# A nanobody against a DUF3253 domain-containing protein

How does a binder grip a surface where greasy side chains lie among acids and bases? Covering the hydrophobic ones is favorable, but burying a neighboring charge without a partner is costly. That is the problem posed by the helices and loops of this DUF3253 domain-containing protein from a Planctomycetaceae bacterium.

Target: MQASDTLTPQLRDHCTQVLEAYLIRDAASRSASPDYSGWLDRITRMDGLTARDLTSAHGFLIAEGLLRFEITGRSVGLQYQVSTLGRDMLRKANATSEEDEPDARTDVEEPDTRSAA

Starting nanobody: QVQLVESGGGLVQAGGTLKLSCAASGSILRRYIMAWYRQAPGKQRELVASIYSNGSTDYADSVKGRFTISKDNAENTLYLRMNSLKPEDTAVYYCKAIRYGRRGSEEYWGQGTQVTVSS

Predicted starting complex, target first:
């Protein structure tokens, strides 16, 4: 799924925002409950995004493996979790937007980040 | 390490205004997704407002039109301006910062600031 027409700048921006929204909610749920499963109900509303925007973003994220989904016994609908690949996409987007300092010590192979200084 | 310190809470009459601040130290706030959460007695912590990496904001329905989240990168501070306060807004308010490193997320919570709205 690498056709350039599939990932417009607007869809890319919406996908990033949706991923970030799931991660924010994940963080809150982990803080609030030790029994939290790691799975979140679908985000059905975000300011500035239409229902169609959200549907398109979810479809792209799922198709690219950036957002995982599951049917659980306690939920009427699907539940969602940001994948490792989705987190990696956010990491790369953050690193390229403003390169003002290296990250904390990590093992991911990004060999030129520190030497470029 | 990022350290987050909330301030600006207090006791206020219904209809009043408060402005919460969340000062960050140890790293540049620009690189973080930021949010305000609140927890009322006997309730679960809930998301109040978010500011995403692209600068877009999002609000819980219960506060939309009354609260404004903003970020000042020069002062390394997140704000929540709360207008038209209601007794239902009484809670401990928490600042949250998230950034994604190569092997995982960096997440930080503030200690919270109490907001009490009397009728």
């Amino acid at each position: 799924m690498q056709a350039s027409d599939t990932l417009t700048p607007q869809l890319r921006d919406h996908c990033t925002q949706v991923l970030e929204a799931y991660l924010i909610r994940d963080a809150a749920s982990r803080s609030a409950s030790p029994d939290y499963s790691g799975w979140l109900d679908r985000i059905t509303r975000m300011d500035g995004l239409t229902a169609r925007d959200l549907t398109s973003a979810h479809g792209f994220l799922i198709a690219e493996g950036l957002l995982r989904f599951e049917i659980t016994g306690r939920s009427v609908g699907l539940q969602y979790q940001v994948s490792t690949l989705g987190r990696d996409m956010l990491r790369k987007a953050n690193a390229t937007s403003e390169e003002d300092e290296p990250d904390a010590r990590t093992d991911v192979e990004e060999p030129d980040t520190r030497s470029a200084a | 390490q990022v350290q987050l310190v909330e301030s600006g809470g207090g006791l206020v009459q219904a209809g009043g205004t408060l402005k919460l601040s969340c000062a960050a130290s140890g790293s540049i706030l620009r690189r973080y997704i930021m949010a305000w959460y609140r927890q009322a007695p006997g309730k679960q912590r809930e998301l109040v407002a978010s500011i995403y990496s692209n600068g877009s904001t999002d609000y819980a329905d219960s506060v939309k039109g009354r609260f404004t989240i903003s970020k000042d990168n020069a002062e390394n501070t997140l704000y929540l301006r709360m207008n038209s306060l209601k007794p239902e807004d009484t809670a401990v308010y928490y600042c949250k910062a998230i950034r994604y490193g190569r092997r995982g997320s960096e997440e930080y919570w503030g200690q919270g600031t109490q907001v009490t709205v009397s009728s």

All structures and binding outcomes here come from computer prediction, and none is measured. Numbering is sequential along each chain, with no antibody scheme. Residues belong to the nanobody unless labelled as the target's. Each trial mutates the reference, meaning the best design so far.

## The CDRs and the helical face

Trial 1 pairs p.Arg30Val with p.Tyr52Arg. In CDR1, Arg30 forms a salt bridge with target Asp100; in CDR2, Tyr52 rests on target Gln17, Glu20, Ala21, Ile24 and Met46. Is binding tighter, looser or the same?

Prediction: much looser. No reliable pose emerges. The lost bridge could be responsible, as could a charge placed on a partly greasy patch.

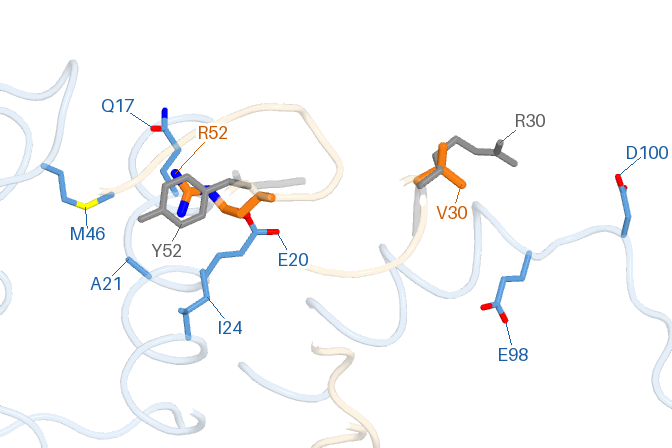
Mutations p.Tyr52Arg and p.Arg30Val near target Glu20, Ile24, Met46 and Asp100, with old side chains gray, new ones orange and target residues blue. The close-ups each come from a single predicted structure, whose polar contacts are dashed; the description keeps to bonds found in a majority of the models.

Trial 2 makes p.Tyr100Ile in CDR3, where the ring lies against target Leu23, Leu90 and Arg91. How does affinity change?

Prediction: it rises, and this becomes the reference. Ile100 keeps those partners and adds target Arg87. A branched aliphatic group probably fits better among the leucines and arginine stems.

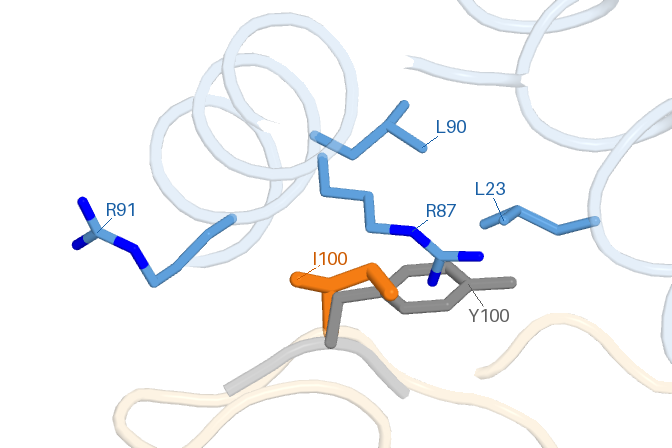
Mutation p.Tyr100Ile among target Leu23, Arg87, Leu90 and Arg91.

Trial 3, p.Tyr52Phe, removes the hydroxyl from a ring now touching target Gln17, Glu20, Ala21 and Met46. Does binding go down?

Prediction: yes, steeply. The complex cannot be placed with confidence. Tyr52 has no hydrogen bond to the target to lose, so the contacts leave this unexplained.

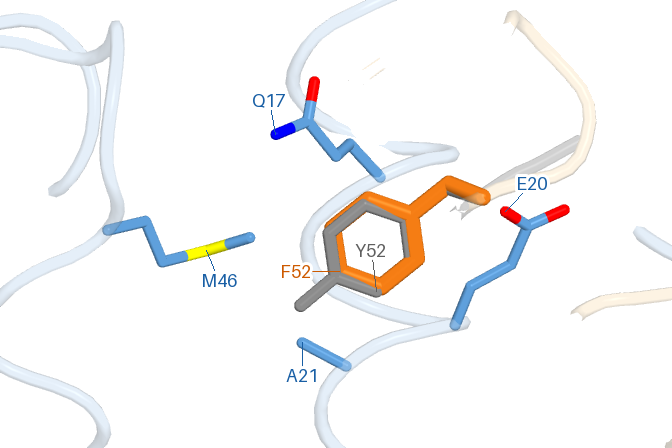
Mutation p.Tyr52Phe beside target Gln17, Glu20, Ala21 and Met46.

Trial 4 combines p.Ser53Glu, p.Tyr59Phe, p.Ile98Val and p.Ile100Val. Ser53 hydrogen-bonds to target Glu20, and the Tyr59 backbone to target Asp47. Ile98 touches target Ile24, while Ile100 fills its leucine-arginine patch. What is your verdict?

Prediction: far looser, with no dependable pose. Setting an acid against target Glu20 is one plausible cause.

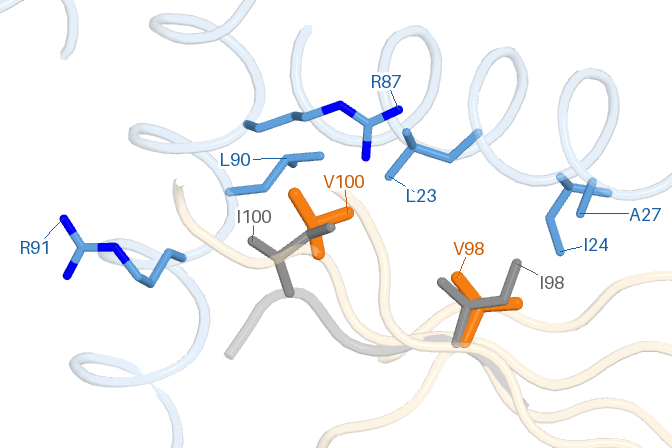
Mutations p.Ile100Val and p.Ile98Val near target Leu23, Ile24, Leu90 and Arg91.

Trial 5 brings p.Tyr52Asp and p.Arg102Asn. Tyr52 covers its patch around target Ala21, and Arg102 in CDR3 grazes target Arg91. Which way does affinity move?

Prediction: sharply down, and the docking is uncertain. Aspartate probably gives up ring packing while repelling target Glu20.

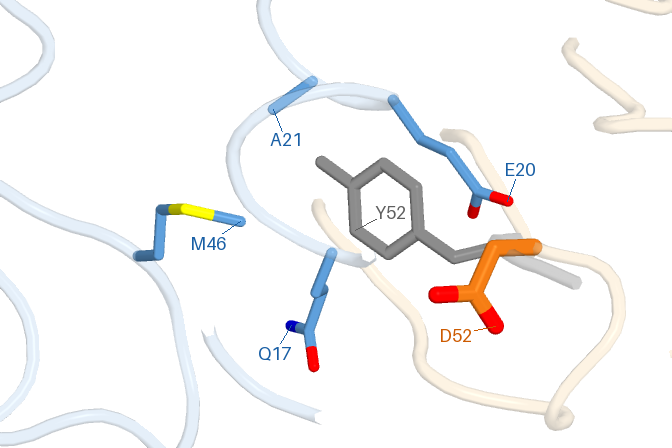
Mutation p.Tyr52Asp with target Gln17, Glu20, Ala21 and Met46.

## CDR2 and the target's methionine loop

Trial 6 tries p.Arg30Lys, p.Asn54Met, p.Asp58Trp and p.Gly101Asp. Asp58 lies against target Met46 and Asp47, hydrogen-bonding to the latter's backbone. Arg30 only brushes target Glu101, Asn54 target Asp13 and Gln17, and Gly101 target Arg91. Does binding weaken?

Prediction: yes, greatly. In a shifted pose, Trp58 meets target Arg25, Met54 leans on target Asp13 and Gln17, the Asp101 backbone bonds to target Arg91, and Lys30 has no steady partner. Despite new backbone bonds from Ser56 and Thr57, losing those from positions 58 and 59 to target Asp47 may be decisive.

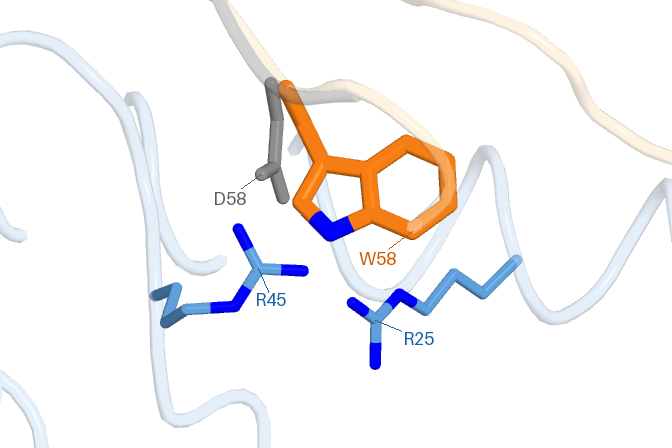
Mutation p.Asp58Trp with target Arg25 and Arg45.

Trial 7 joins p.Ile33Ser, p.Tyr52Phe, p.Ser53Arg and p.Asp58Glu. Ile33 of CDR1 sits on target Glu20 and Ile24; Tyr52 and Ser53 also meet target Glu20, and Asp58 holds the loop. Tighter, looser or unchanged?

Prediction: much looser. No trustworthy pose remains, and with four contact residues changed, none can be singled out.

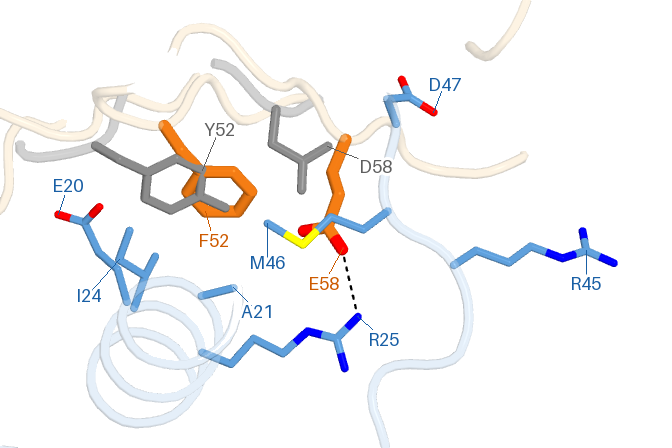
Mutations p.Tyr52Phe and p.Asp58Glu near target Glu20, Ile24, Met46 and Asp47.

Trial 8 makes only p.Asp58Ile, replacing an acid that bonds to the backbone of target Asp47 but also sits near its negative charge. What happens to affinity?

Prediction: it falls steeply, leaving no credible pose. Isoleucine's side chain cannot hydrogen-bond, which suggests that the bond outweighs the repulsion.

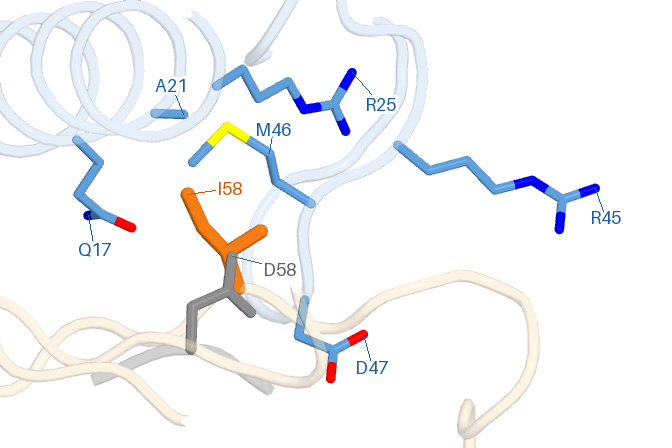
Mutation p.Asp58Ile near target Arg45, Met46 and Asp47.

## The rim and center of the contact

Trial 9 pairs p.Arg31Thr in CDR1 with p.Lys96His at the base of CDR3. Arg31 now rests on target Ser97, and Lys96 skims target Ala27. Does binding drop?

Prediction: no, it strengthens, and both mutations enter the reference. Thr31 just reaches target Asn94, His96 still skims target Ala27, and Ile98 moves from target Ile24 to Leu23. These light contacts offer no clear explanation.

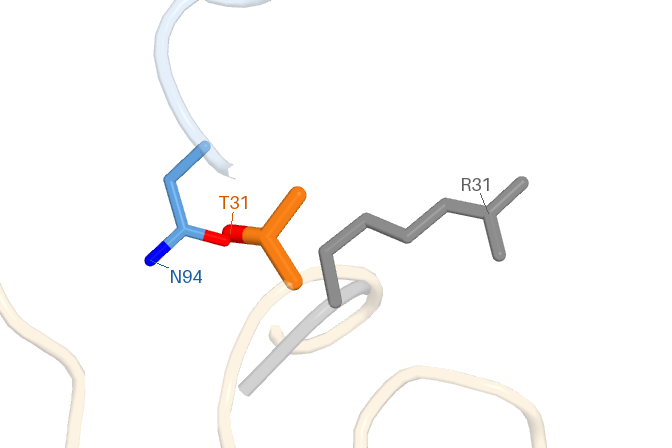
Mutation p.Arg31Thr beside target Asn94.

Trial 10 tests p.Ser50Asp and p.Tyr59Phe in CDR2. Ser50 lightly touches target Ile24, and the Tyr59 backbone bonds to target Arg45 and Asp47. Your verdict?

Prediction: far looser, without a convincing pose. Phenylalanine keeps the same backbone, so a charge beside target Ile24 is the likelier culprit, though unproven.

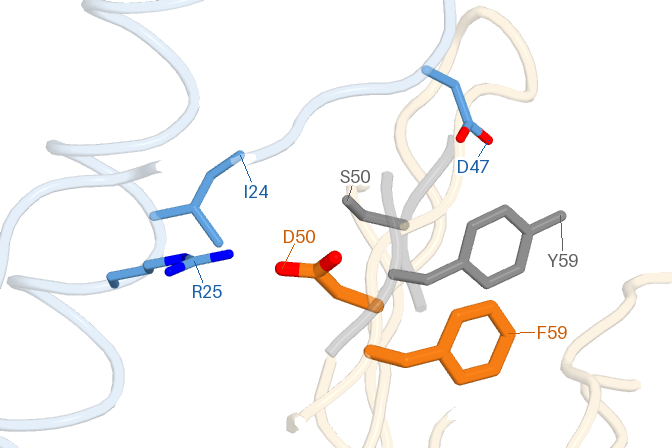
Mutations p.Ser50Asp and p.Tyr59Phe with target Ile24, Arg25 and Asp47.

Trial 11 combines p.Ser50Val, p.Asp58Asn, p.Tyr59Asp and p.Ile98Phe. Ser50 borders target Ile24, Asp58 and Tyr59 both engage target Arg45 and Asp47, and Ile98 touches target Leu23. How does affinity respond?

Prediction: it falls a long way. Val50 adds little, and Phe98 gains target Ala27. Asn58 retains only target Met46, Asp59 faces the like charge of target Asp47, and Asp61 loses its bridge to target Arg45. The polar network on the loop appears to unravel.

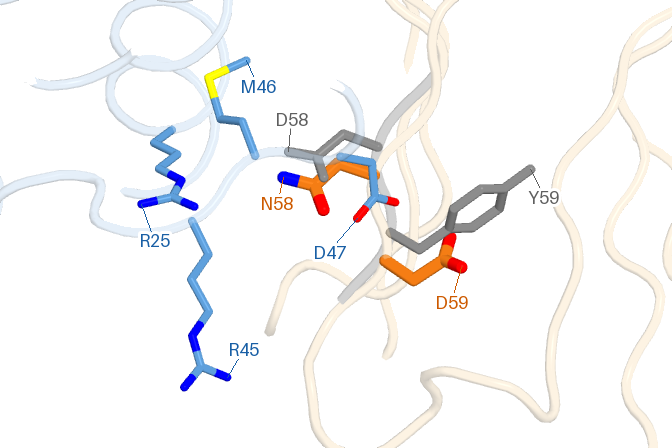
Mutations p.Asp58Asn and p.Tyr59Asp near target Arg45, Met46 and Asp47.

Trial 12 revisits p.Tyr52Phe, now with p.Ser105Ala in CDR3. Tyr52 again spans target Gln17, Glu20, Ala21, Ile24 and Met46, while Ser105 grazes target Arg87. Does binding go down?

Prediction: no, it stays about level, and the reference stands. Both replacements keep the old contacts. Given trial 3, tolerance for Phe52 seems to depend on the surrounding sequence.

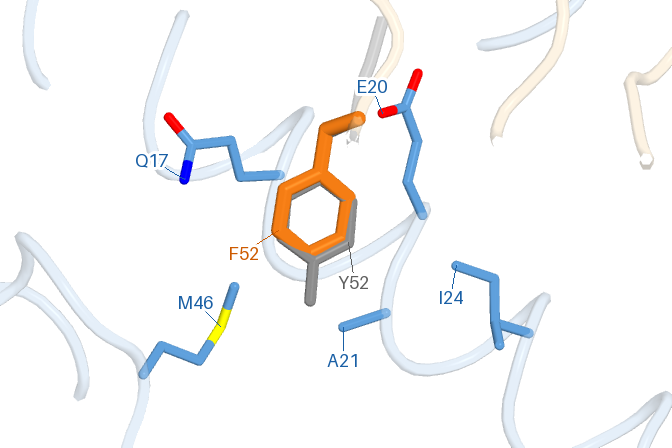
Mutation p.Tyr52Phe against target Gln17, Glu20, Ala21, Ile24 and Met46.

## CDR3 and its charged neighbors

Trial 13 introduces p.Ile33Tyr, p.Arg102His, p.Ser105Tyr and p.Glu107Ser. Ile33 lies on target Glu20 and Ile24, and Ser105 near target Arg87. Arg102 and Glu107 form salt bridges with target Asp100 and Arg30, respectively. Tighter, looser or the same?

Prediction: much looser, with no reliable placement. Crowding at position 33 or the removal of both bridges could account for it.

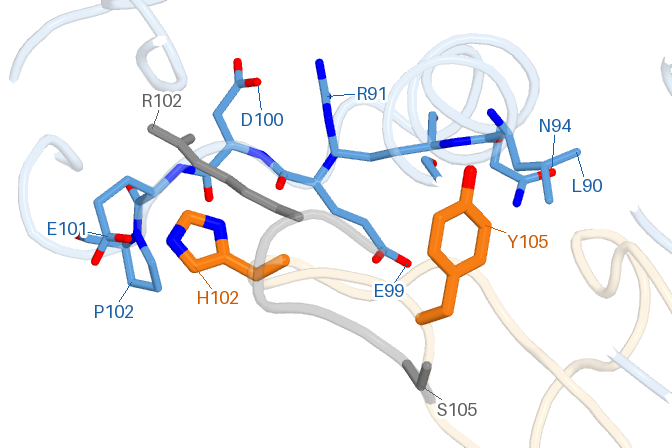
Mutations p.Arg102His and p.Ser105Tyr near target Arg87, Arg91 and Asp100.

Trial 14 makes p.Ile100Val, p.Gly101Thr, p.Arg102Ser and p.Ser105Asp. Ile100 occupies its patch, its backbone bonded to target Asn94, and Arg102 pairs with target Asp100. Gly101 and Ser105 brush target Arg91 and Arg87, respectively. What becomes of affinity?

Prediction: it holds roughly steady, so nothing is carried forward. Val100 lets go of target Arg87 and Asn94, and Thr101 and Ser102 merely graze target Arg91. A new salt bridge from Asp105 to target Arg87 may offset the losses.

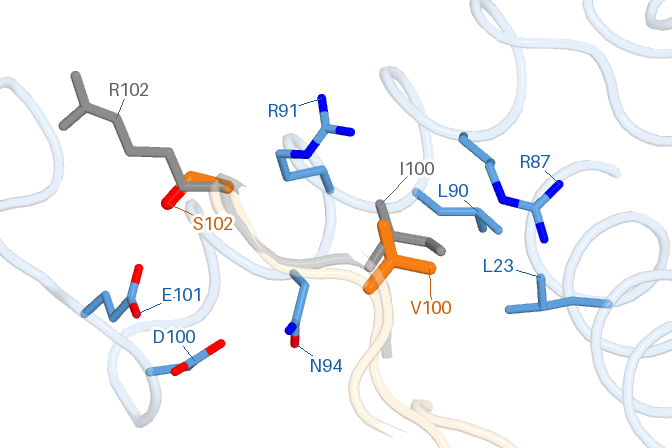
Mutations p.Ile100Val and p.Arg102Ser with target Leu23, Arg87, Arg91 and Asp100.

Trial 15 groups p.Thr31Arg, p.Tyr52Phe, p.Ser56Gly and p.Glu107Asp. Thr31 skims target Asn94, Tyr52 covers its usual patch, Ser56 skims target Gln17, and Glu107 pairs with target Arg30. Does binding weaken?

Prediction: no, it improves, and all four join the reference. Positions 31, 52 and 56 keep their partners, while Asp107 trades the bridge for contact with target Ala27. The pose shifts: Ile98 leaves target Leu23 and Ile100 loses its backbone bond, but Asn54 hydrogen-bonds to target Gln17 and His96 settles on target Ala27. This reseating may explain the gain, which no single mutation can claim.

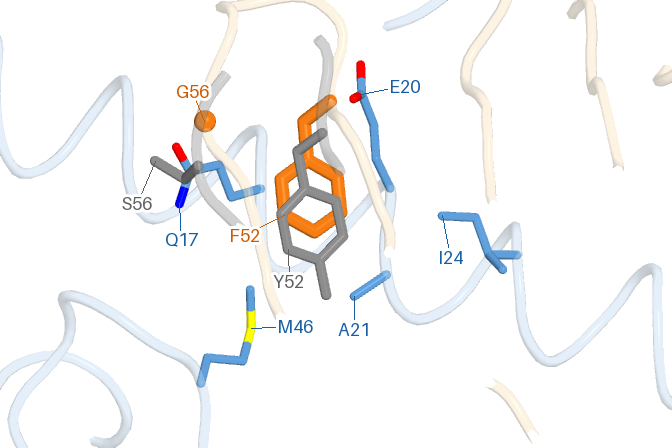
Mutations p.Tyr52Phe and p.Ser56Gly near target Gln17, Glu20, Ile24 and Met46.

Trial 16 makes p.Ile98Met, where isoleucine now lies on target Ile24 and Ala27. What is the verdict?

Prediction: looser. Met98 touches target Leu23 instead, and His96 loses target Ala27 and Ala28. The longer, flexible chain probably unsettles this shared packing.

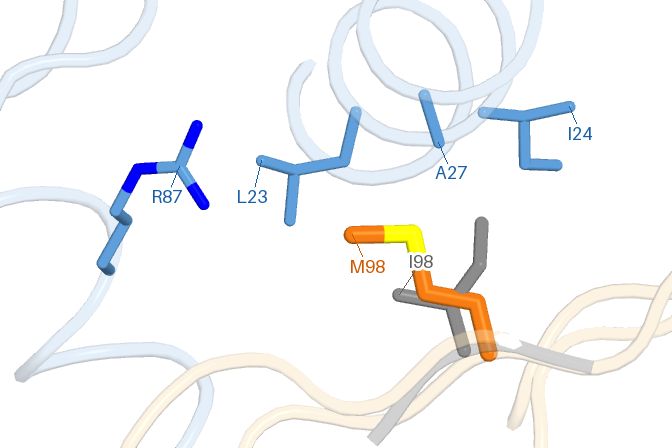
Mutation p.Ile98Met among target Leu23, Ile24, Ala27 and Arg87.

## What this target wants

The best design comes from trial 15 and is predicted to bind far better than the start. It carries p.Tyr52Phe, p.Ser56Gly, p.Lys96His, p.Tyr100Ile and p.Glu107Asp, with Arg31 restored.

Final nanobody: QVQLVESGGGLVQAGGTLKLSCAASGSILRRYIMAWYRQAPGKQRELVASIFSNGGTDYADSVKGRFTISKDNAENTLYLRMNSLKPEDTAVYYCHAIRIGRRGSEDYWGQGTQVTVSS

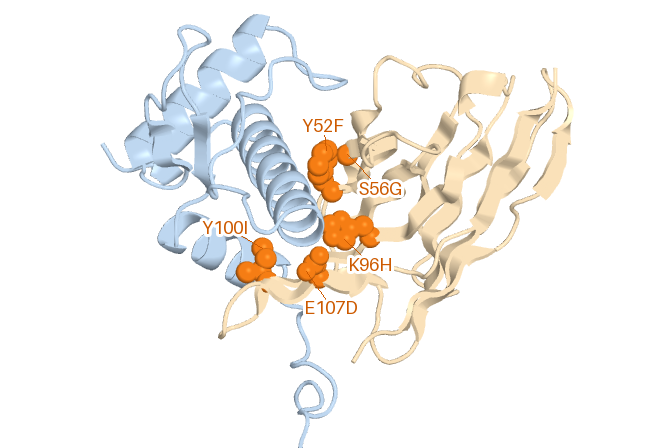
The whole final complex, with the target pale blue, the nanobody pale orange and side chains that differ from the start as orange spheres.

The predictions favor hydrophobic cover for target Ile24, supplied by Ile33, Ile98, an aromatic ring at 52 and framework Tyr37 and Leu47. They prefer isoleucine to tyrosine at 100, against target Leu23 and Leu90, and to methionine at 98. His96 and Trp109 extend the cover toward target Ala28.

Polar contacts frame this core. Ser53 bonds to target Glu20 and Asn54 to target Gln17. Asp58 and the Tyr59 backbone hold target Asp47, flanked by salt bridges from Asp61 and Lys64.

The predictions argue against replacing Asp58 and, less firmly because those mutations come in groups, against altering Ile33 or putting charges at 50, 52, 53 or 59. Positions 101, 102 and 105 appear more forgiving.